Biochemist: What are we starting from?

Structural biologist: The target is a FeoA family protein: MKNKTSGTEFENNGENEDITYSSTIRKKVSVMDFGEYGEIVDIDNSLRGRVAGMGIRVRKTLKMITKQPVKGPVVVVVDESQISLGLDMAEKIKVEVKR

The starting design is an 81-residue minibinder: GLSEKEILKELAKLISKELGVKVLSVEIKLDEDGNLLEMKVKMKKGKRPGPYEEKEEGKFNVKVSKKDIEKVVESFVKAVQ

The binder's first strand pairs with the target's T20 to R26 through backbone hydrogen bonds. Its first helix rests L8, K9 and A12 against target Y21, while E4 hydrogen-bonds to target S23 and forms a salt bridge with R99. All structures and outcomes here are a model's predictions, plausible but untested.

Biochemist: Suppose the binder carries L8M+S16K. Does it bind more poorly?

Structural biologist: No, it is predicted to bind better. L8 touches only target Y21, whereas the longer, flexible methionine also reaches S22 and S23. Position 16 gives up target F10, and the pose shifts, easing A12 off Y21. The wider packing may explain the gain, though the mutations come together. This candidate becomes the template, our basis for comparison.

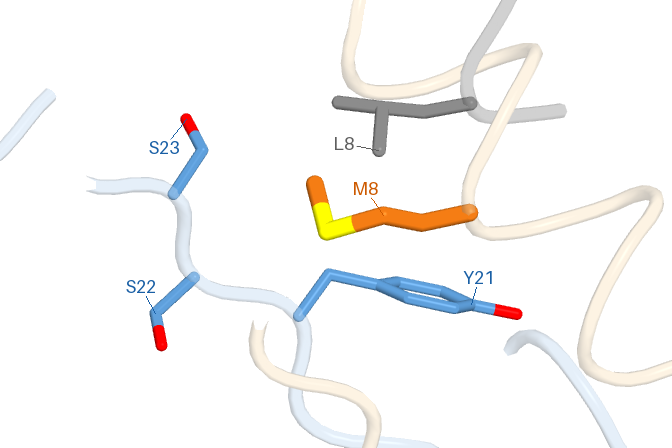
L8M beside target Y21, S22 and S23, with the old side chain gray, the new one orange and target residues blue. Only one of the repeated predictions is pictured each time, with dashes for its possible hydrogen bonds; the discussion ignores those that don't recur across predictions.

Biochemist: Does L24Y+I28V make a better or worse binder?

Structural biologist: Neither; predicted binding stays comparable, so the template stands. Both strand positions keep their backbone hydrogen bonds, which need no particular side chain, and the smaller valine still touches target S23.

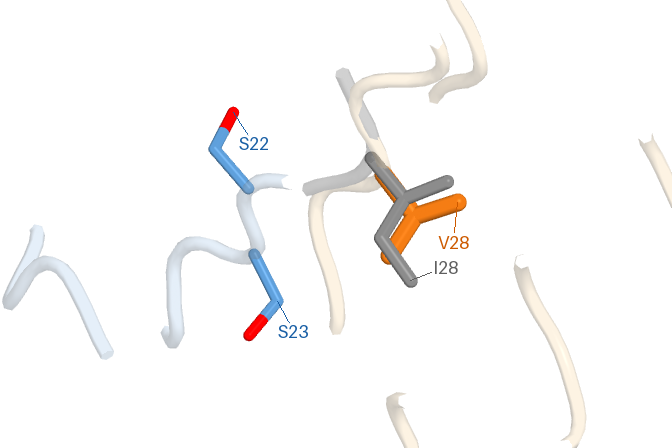
I28V with target S22 and S23.

Biochemist: What is the impact of M8I+S65D on binding strength?

Structural biologist: Predicted strength decreases. Isoleucine, shorter and branched, touches target Y21 but misses S22 and S23, and binder V26 loses Y21. Loop position 65 makes no lasting contact either way, so I suspect the lost reach.

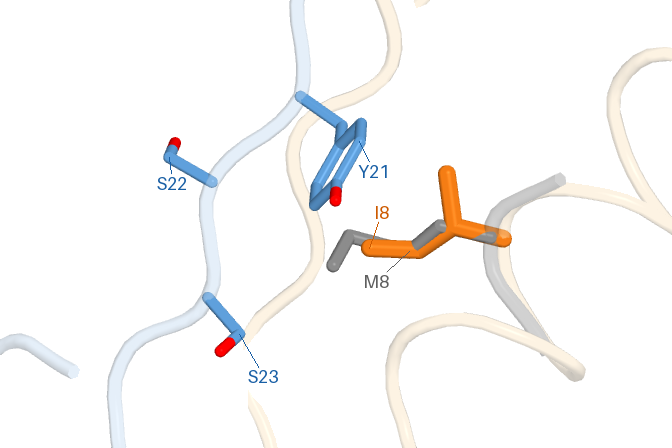
M8I with target Y21, S22 and S23.

Biochemist: Would A12F+K29Y disrupt binding?

Structural biologist: Yes, severely, in the prediction, and no reliable pose emerges. In the template, helix residue A12 grazes target I19 and Y21, while strand residue K29 lies against T24 and forms a salt bridge with E96. Either new ring might crowd the interface, but I cannot separate them.

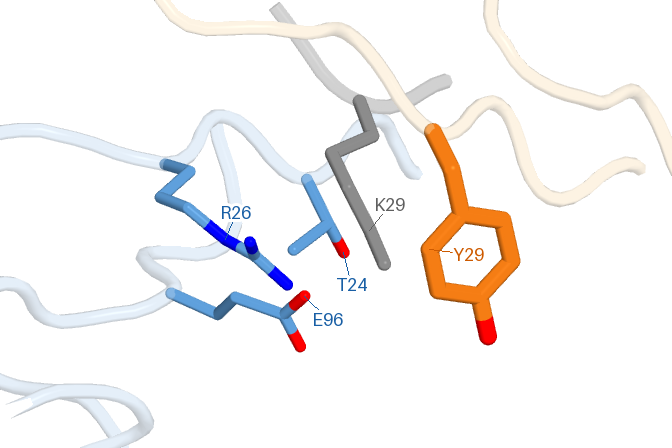
K29Y with target T24, R26 and E96.

Biochemist: Is M8E enhancing, neutral or detrimental for affinity?

Structural biologist: Strongly detrimental by computation, with no dependable placement of the binder. A carboxylate replaces methionine's packing against target Y21, S22 and S23, and probably pays heavily for shedding water there.

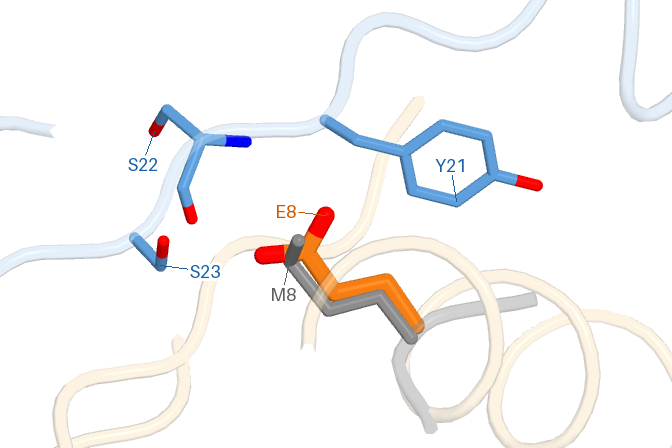
M8E laid onto the template's pose, with target Y21, S22 and S23.

Biochemist: How does V26F affect recognition of the target?

Structural biologist: Predicted recognition suffers badly. The backbone bonds to target T20 and S22 survive, but phenylalanine lies against I19 where valine touched Y21. The pose moves, binder K9 loses Y21, and M8 loses S22 and S23. The ring seems too bulky to let the helix settle.

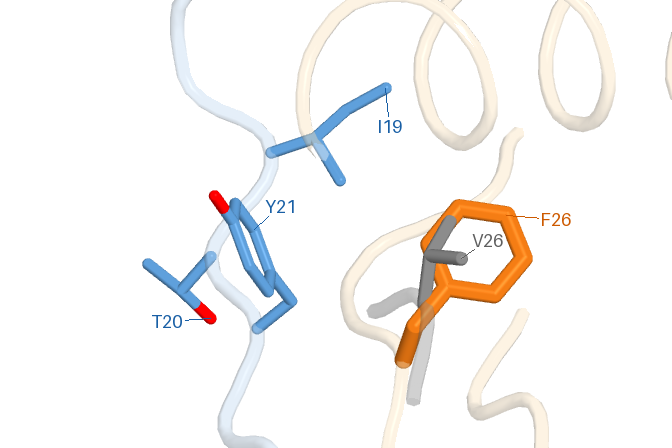
V26F with target I19, T20 and Y21.

Biochemist: With K17N+E27L, is it a poorer binder?

Structural biologist: Yes, a far poorer one in the model. Helix position 17 stays out of steady contact. Leucine packs against target S22, which E27 only brushed, but further along, binder K29 loses T24, L30 loses I25, and E32 loses its hydrogen bond to K28's backbone. Why that end loosens is unclear.

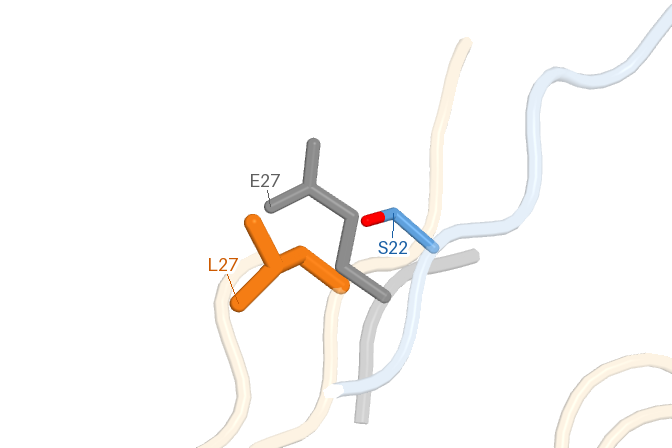
E27L with target S22.

Biochemist: Better or worse with E4K+E6N?

Structural biologist: Much worse, by prediction. Lysine forfeits E4's hydrogen bond to target S23 and salt bridge with R99, and the binder's strand again loses T24 and I25. Position 6 gives up only a faint touch on the target's K4. Reversing the charge near R99 is the likelier culprit.

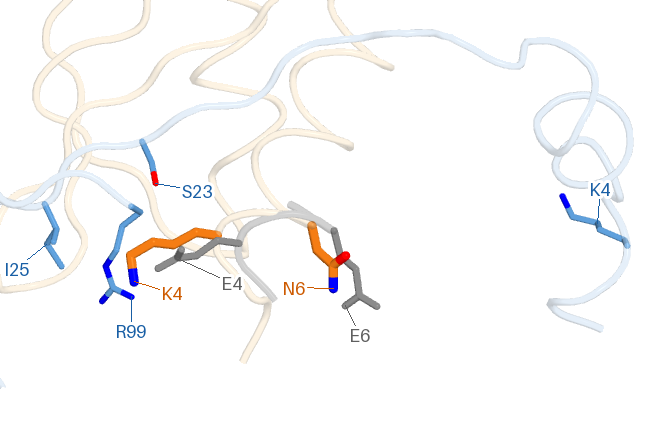
E4K+E6N with the target's K4, S23, I25 and R99.

Biochemist: What does M8Y+K29R do to binding strength?

Structural biologist: Computed strength falls sharply, leaving no trustworthy pose. Arginine keeps the positive charge that suits target E96, whereas a rigid tyrosine may not fit where methionine lies along Y21 to S23. Neither mutation is tested alone.

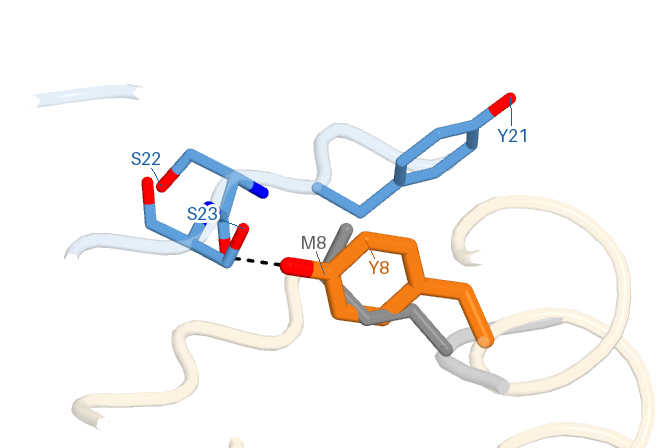
M8Y with target Y21, S22 and S23.

Biochemist: Would E56M disrupt binding?

Structural biologist: No, it enhances predicted binding and joins the template. Position 56, in the binder's third strand, has no steady target contact before or after, so the contacts offer no explanation.

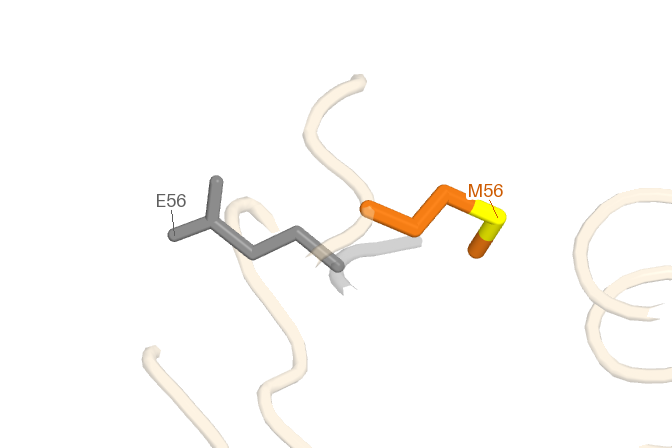
E56M, with no target residue near enough to draw.

Biochemist: How would you classify E4Y+S25H for affinity?

Structural biologist: Detrimental, as modelled. Serine 25 simply rests on target T20; histidine adds hydrogen bonds to T20 and S22 and touches Y21. Tyrosine lies against target I25 and R99 but sacrifices E4's hydrogen bond and salt bridge. Those losses may outweigh the added contacts.

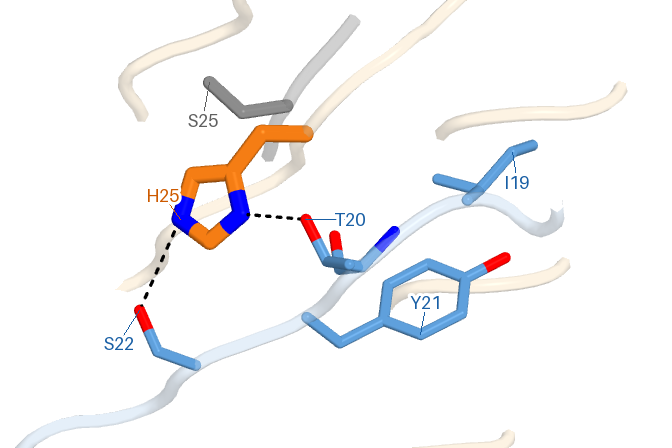
S25H with target I19, T20, Y21 and S22.

Biochemist: And recognition with V26L?

Structural biologist: It looks essentially the same in the prediction, so valine stays. Leucine keeps the backbone bonds and the contact with target Y21. As the pose adjusts, binder A12 gains Y21 and M8 loses S22. This position apparently accommodates modest growth, though not phenylalanine.

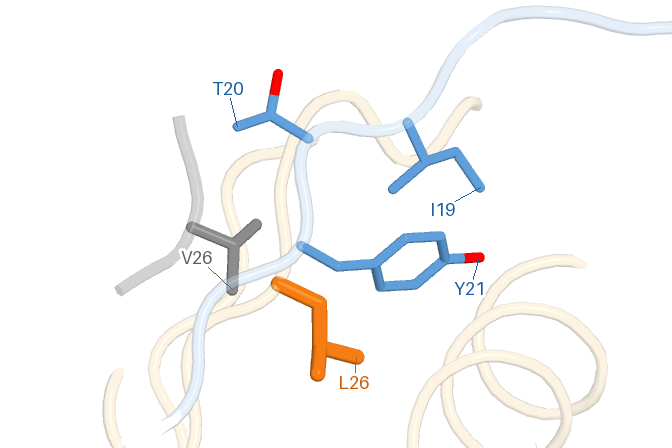
V26L with target I19, T20 and Y21.

Biochemist: Suppose K9M+K29Q is present. Is binding poorer?

Structural biologist: Yes, it is expected to be poorer. Methionine touches target Y21 just as K9 does. Glutamine escapes K29's repulsion from target R26 and lies against it, but trades the E96 salt bridge for a hydrogen bond and loses T24. That trade may be the cost, though K9M could contribute.

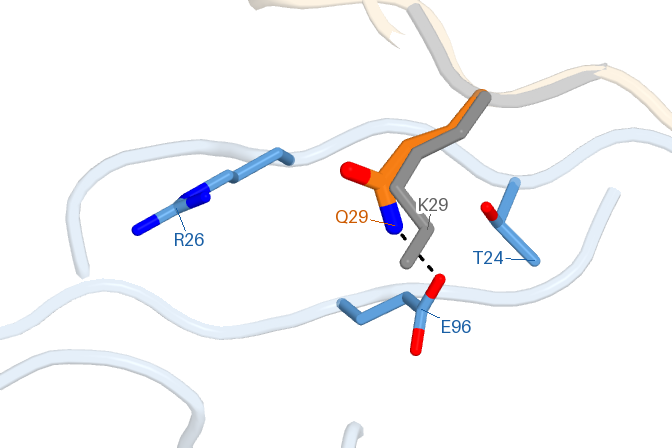
K29Q with target T24, R26 and E96.

Biochemist: Does K5L+K29L give a better or worse binder?

Structural biologist: A better one, by prediction, and it becomes the template. Helix position 5, previously without a steady contact, now meets target Y21, and binder E4 packs against R99. L29 gives up the salt bridge but lies against target T24, R26 and E96, with no charge to repel R26. Nonpolar packing plausibly compensates, though the credit cannot be divided.

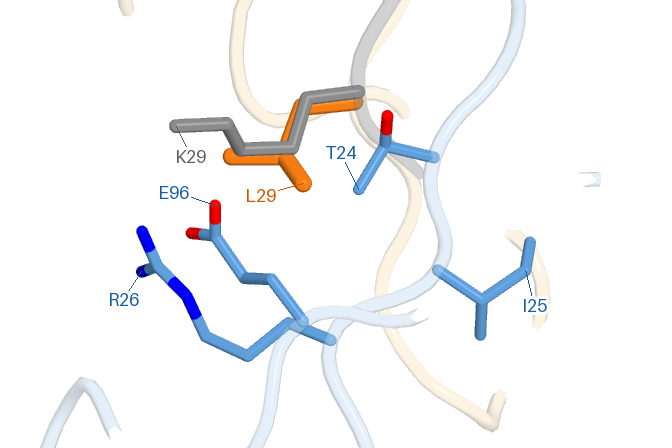
K29L with target T24, I25, R26 and E96.

Biochemist: What is the impact of E4P+E27P?

Structural biologist: Modelled binding strength decreases. P4 loses target R99 and only grazes S23. P27, like the glutamate, hardly touches target S22, but neighbouring V26 loses Y21 and its backbone bond to S22. Proline lacks an amide hydrogen and restricts the backbone, so it may distort the strand.

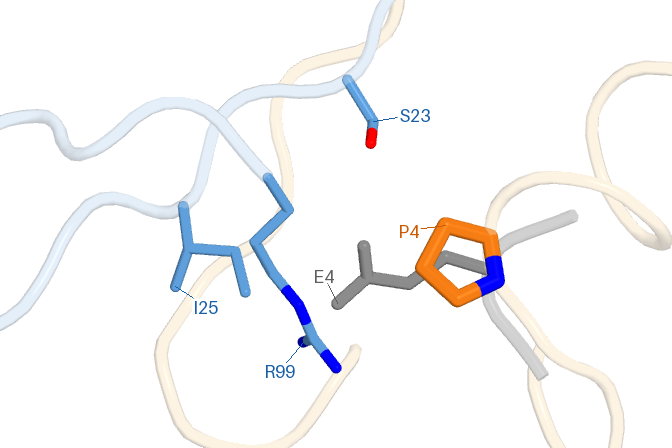
E4P with target S23, I25 and R99.

Biochemist: Would L5K+K16E disrupt binding?

Structural biologist: No, predicted binding looks undisturbed, and the template stays. K5 only brushes target Y21. In this template, K16 forms a salt bridge with target E15; glutamate loses it and just skims the target's N16 and I19. Neither lost contact seems essential, which hints that K29L matters more than K5L.

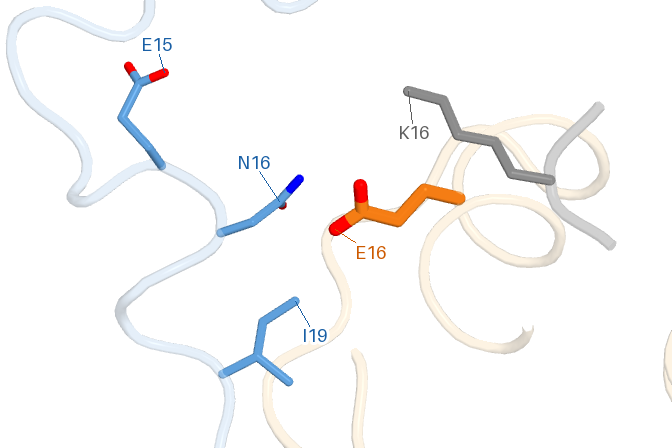
K16E with the target's E15, N16 and I19.

Biochemist: Is I28M+L30K enhancing, neutral or detrimental?

Structural biologist: Heavily detrimental to predicted affinity. Both keep their backbone bonds, but position 28 loses target S23 and position 30 loses I25. On the binder's helix, E4 stops packing against S23 and R99, and M8 leaves S23. Strand pairing alone seems insufficient without well-fitting nonpolar side chains.

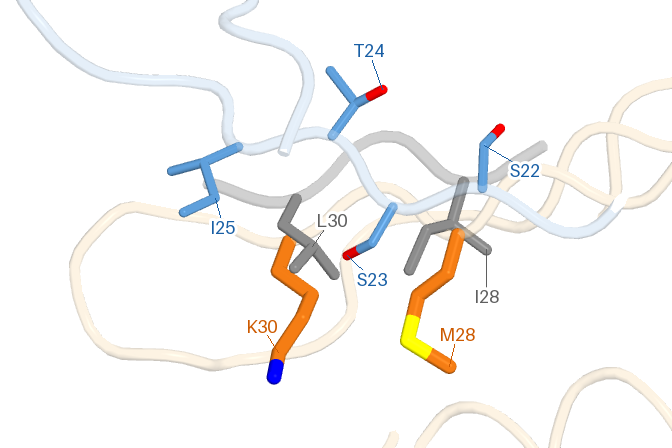
I28M+L30K with target S22, S23, T24 and I25.

Biochemist: Which design comes out best overall?

Structural biologist: The one carrying K5L+L8M+S16K+K29L+E56M, predicted to bind far better than the start, with a confidently modelled interface: GLSELEIMKELAKLIKKELGVKVLSVEILLDEDGNLLEMKVKMKKGKRPGPYEEKMEGKFNVKVSKKDIEKVVESFVKAVQ

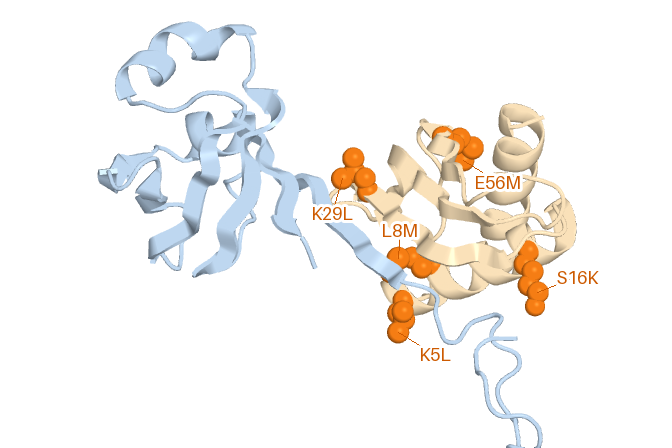
The final complex, with the target pale blue, the binder pale orange and the changed side chains as orange spheres.

Biochemist: So what does this target want from a binder?

Structural biologist: The predictions favor a strand that pairs with target T20 to R26 through binder positions 24, 26, 28, 30 and 32, backed by a helix covering Y21. On that helix, they favor glutamate at 4, facing target S23 and R99, and flexible, nonpolar methionine at 8. On the strand, they favor valine or leucine at 26, isoleucine or valine at 28, and leucine at 29 and 30. Binder positions 5, 16 and 24 appear more forgiving, and methionine at 56 helps for unexplained reasons.

The clearest things to avoid are a negative charge at 8 and a bulky ring at 26. Paired mutations also caution against replacing E4, aromatics at 8, 12 or 29, leucine or proline at 27, and lysine at 30.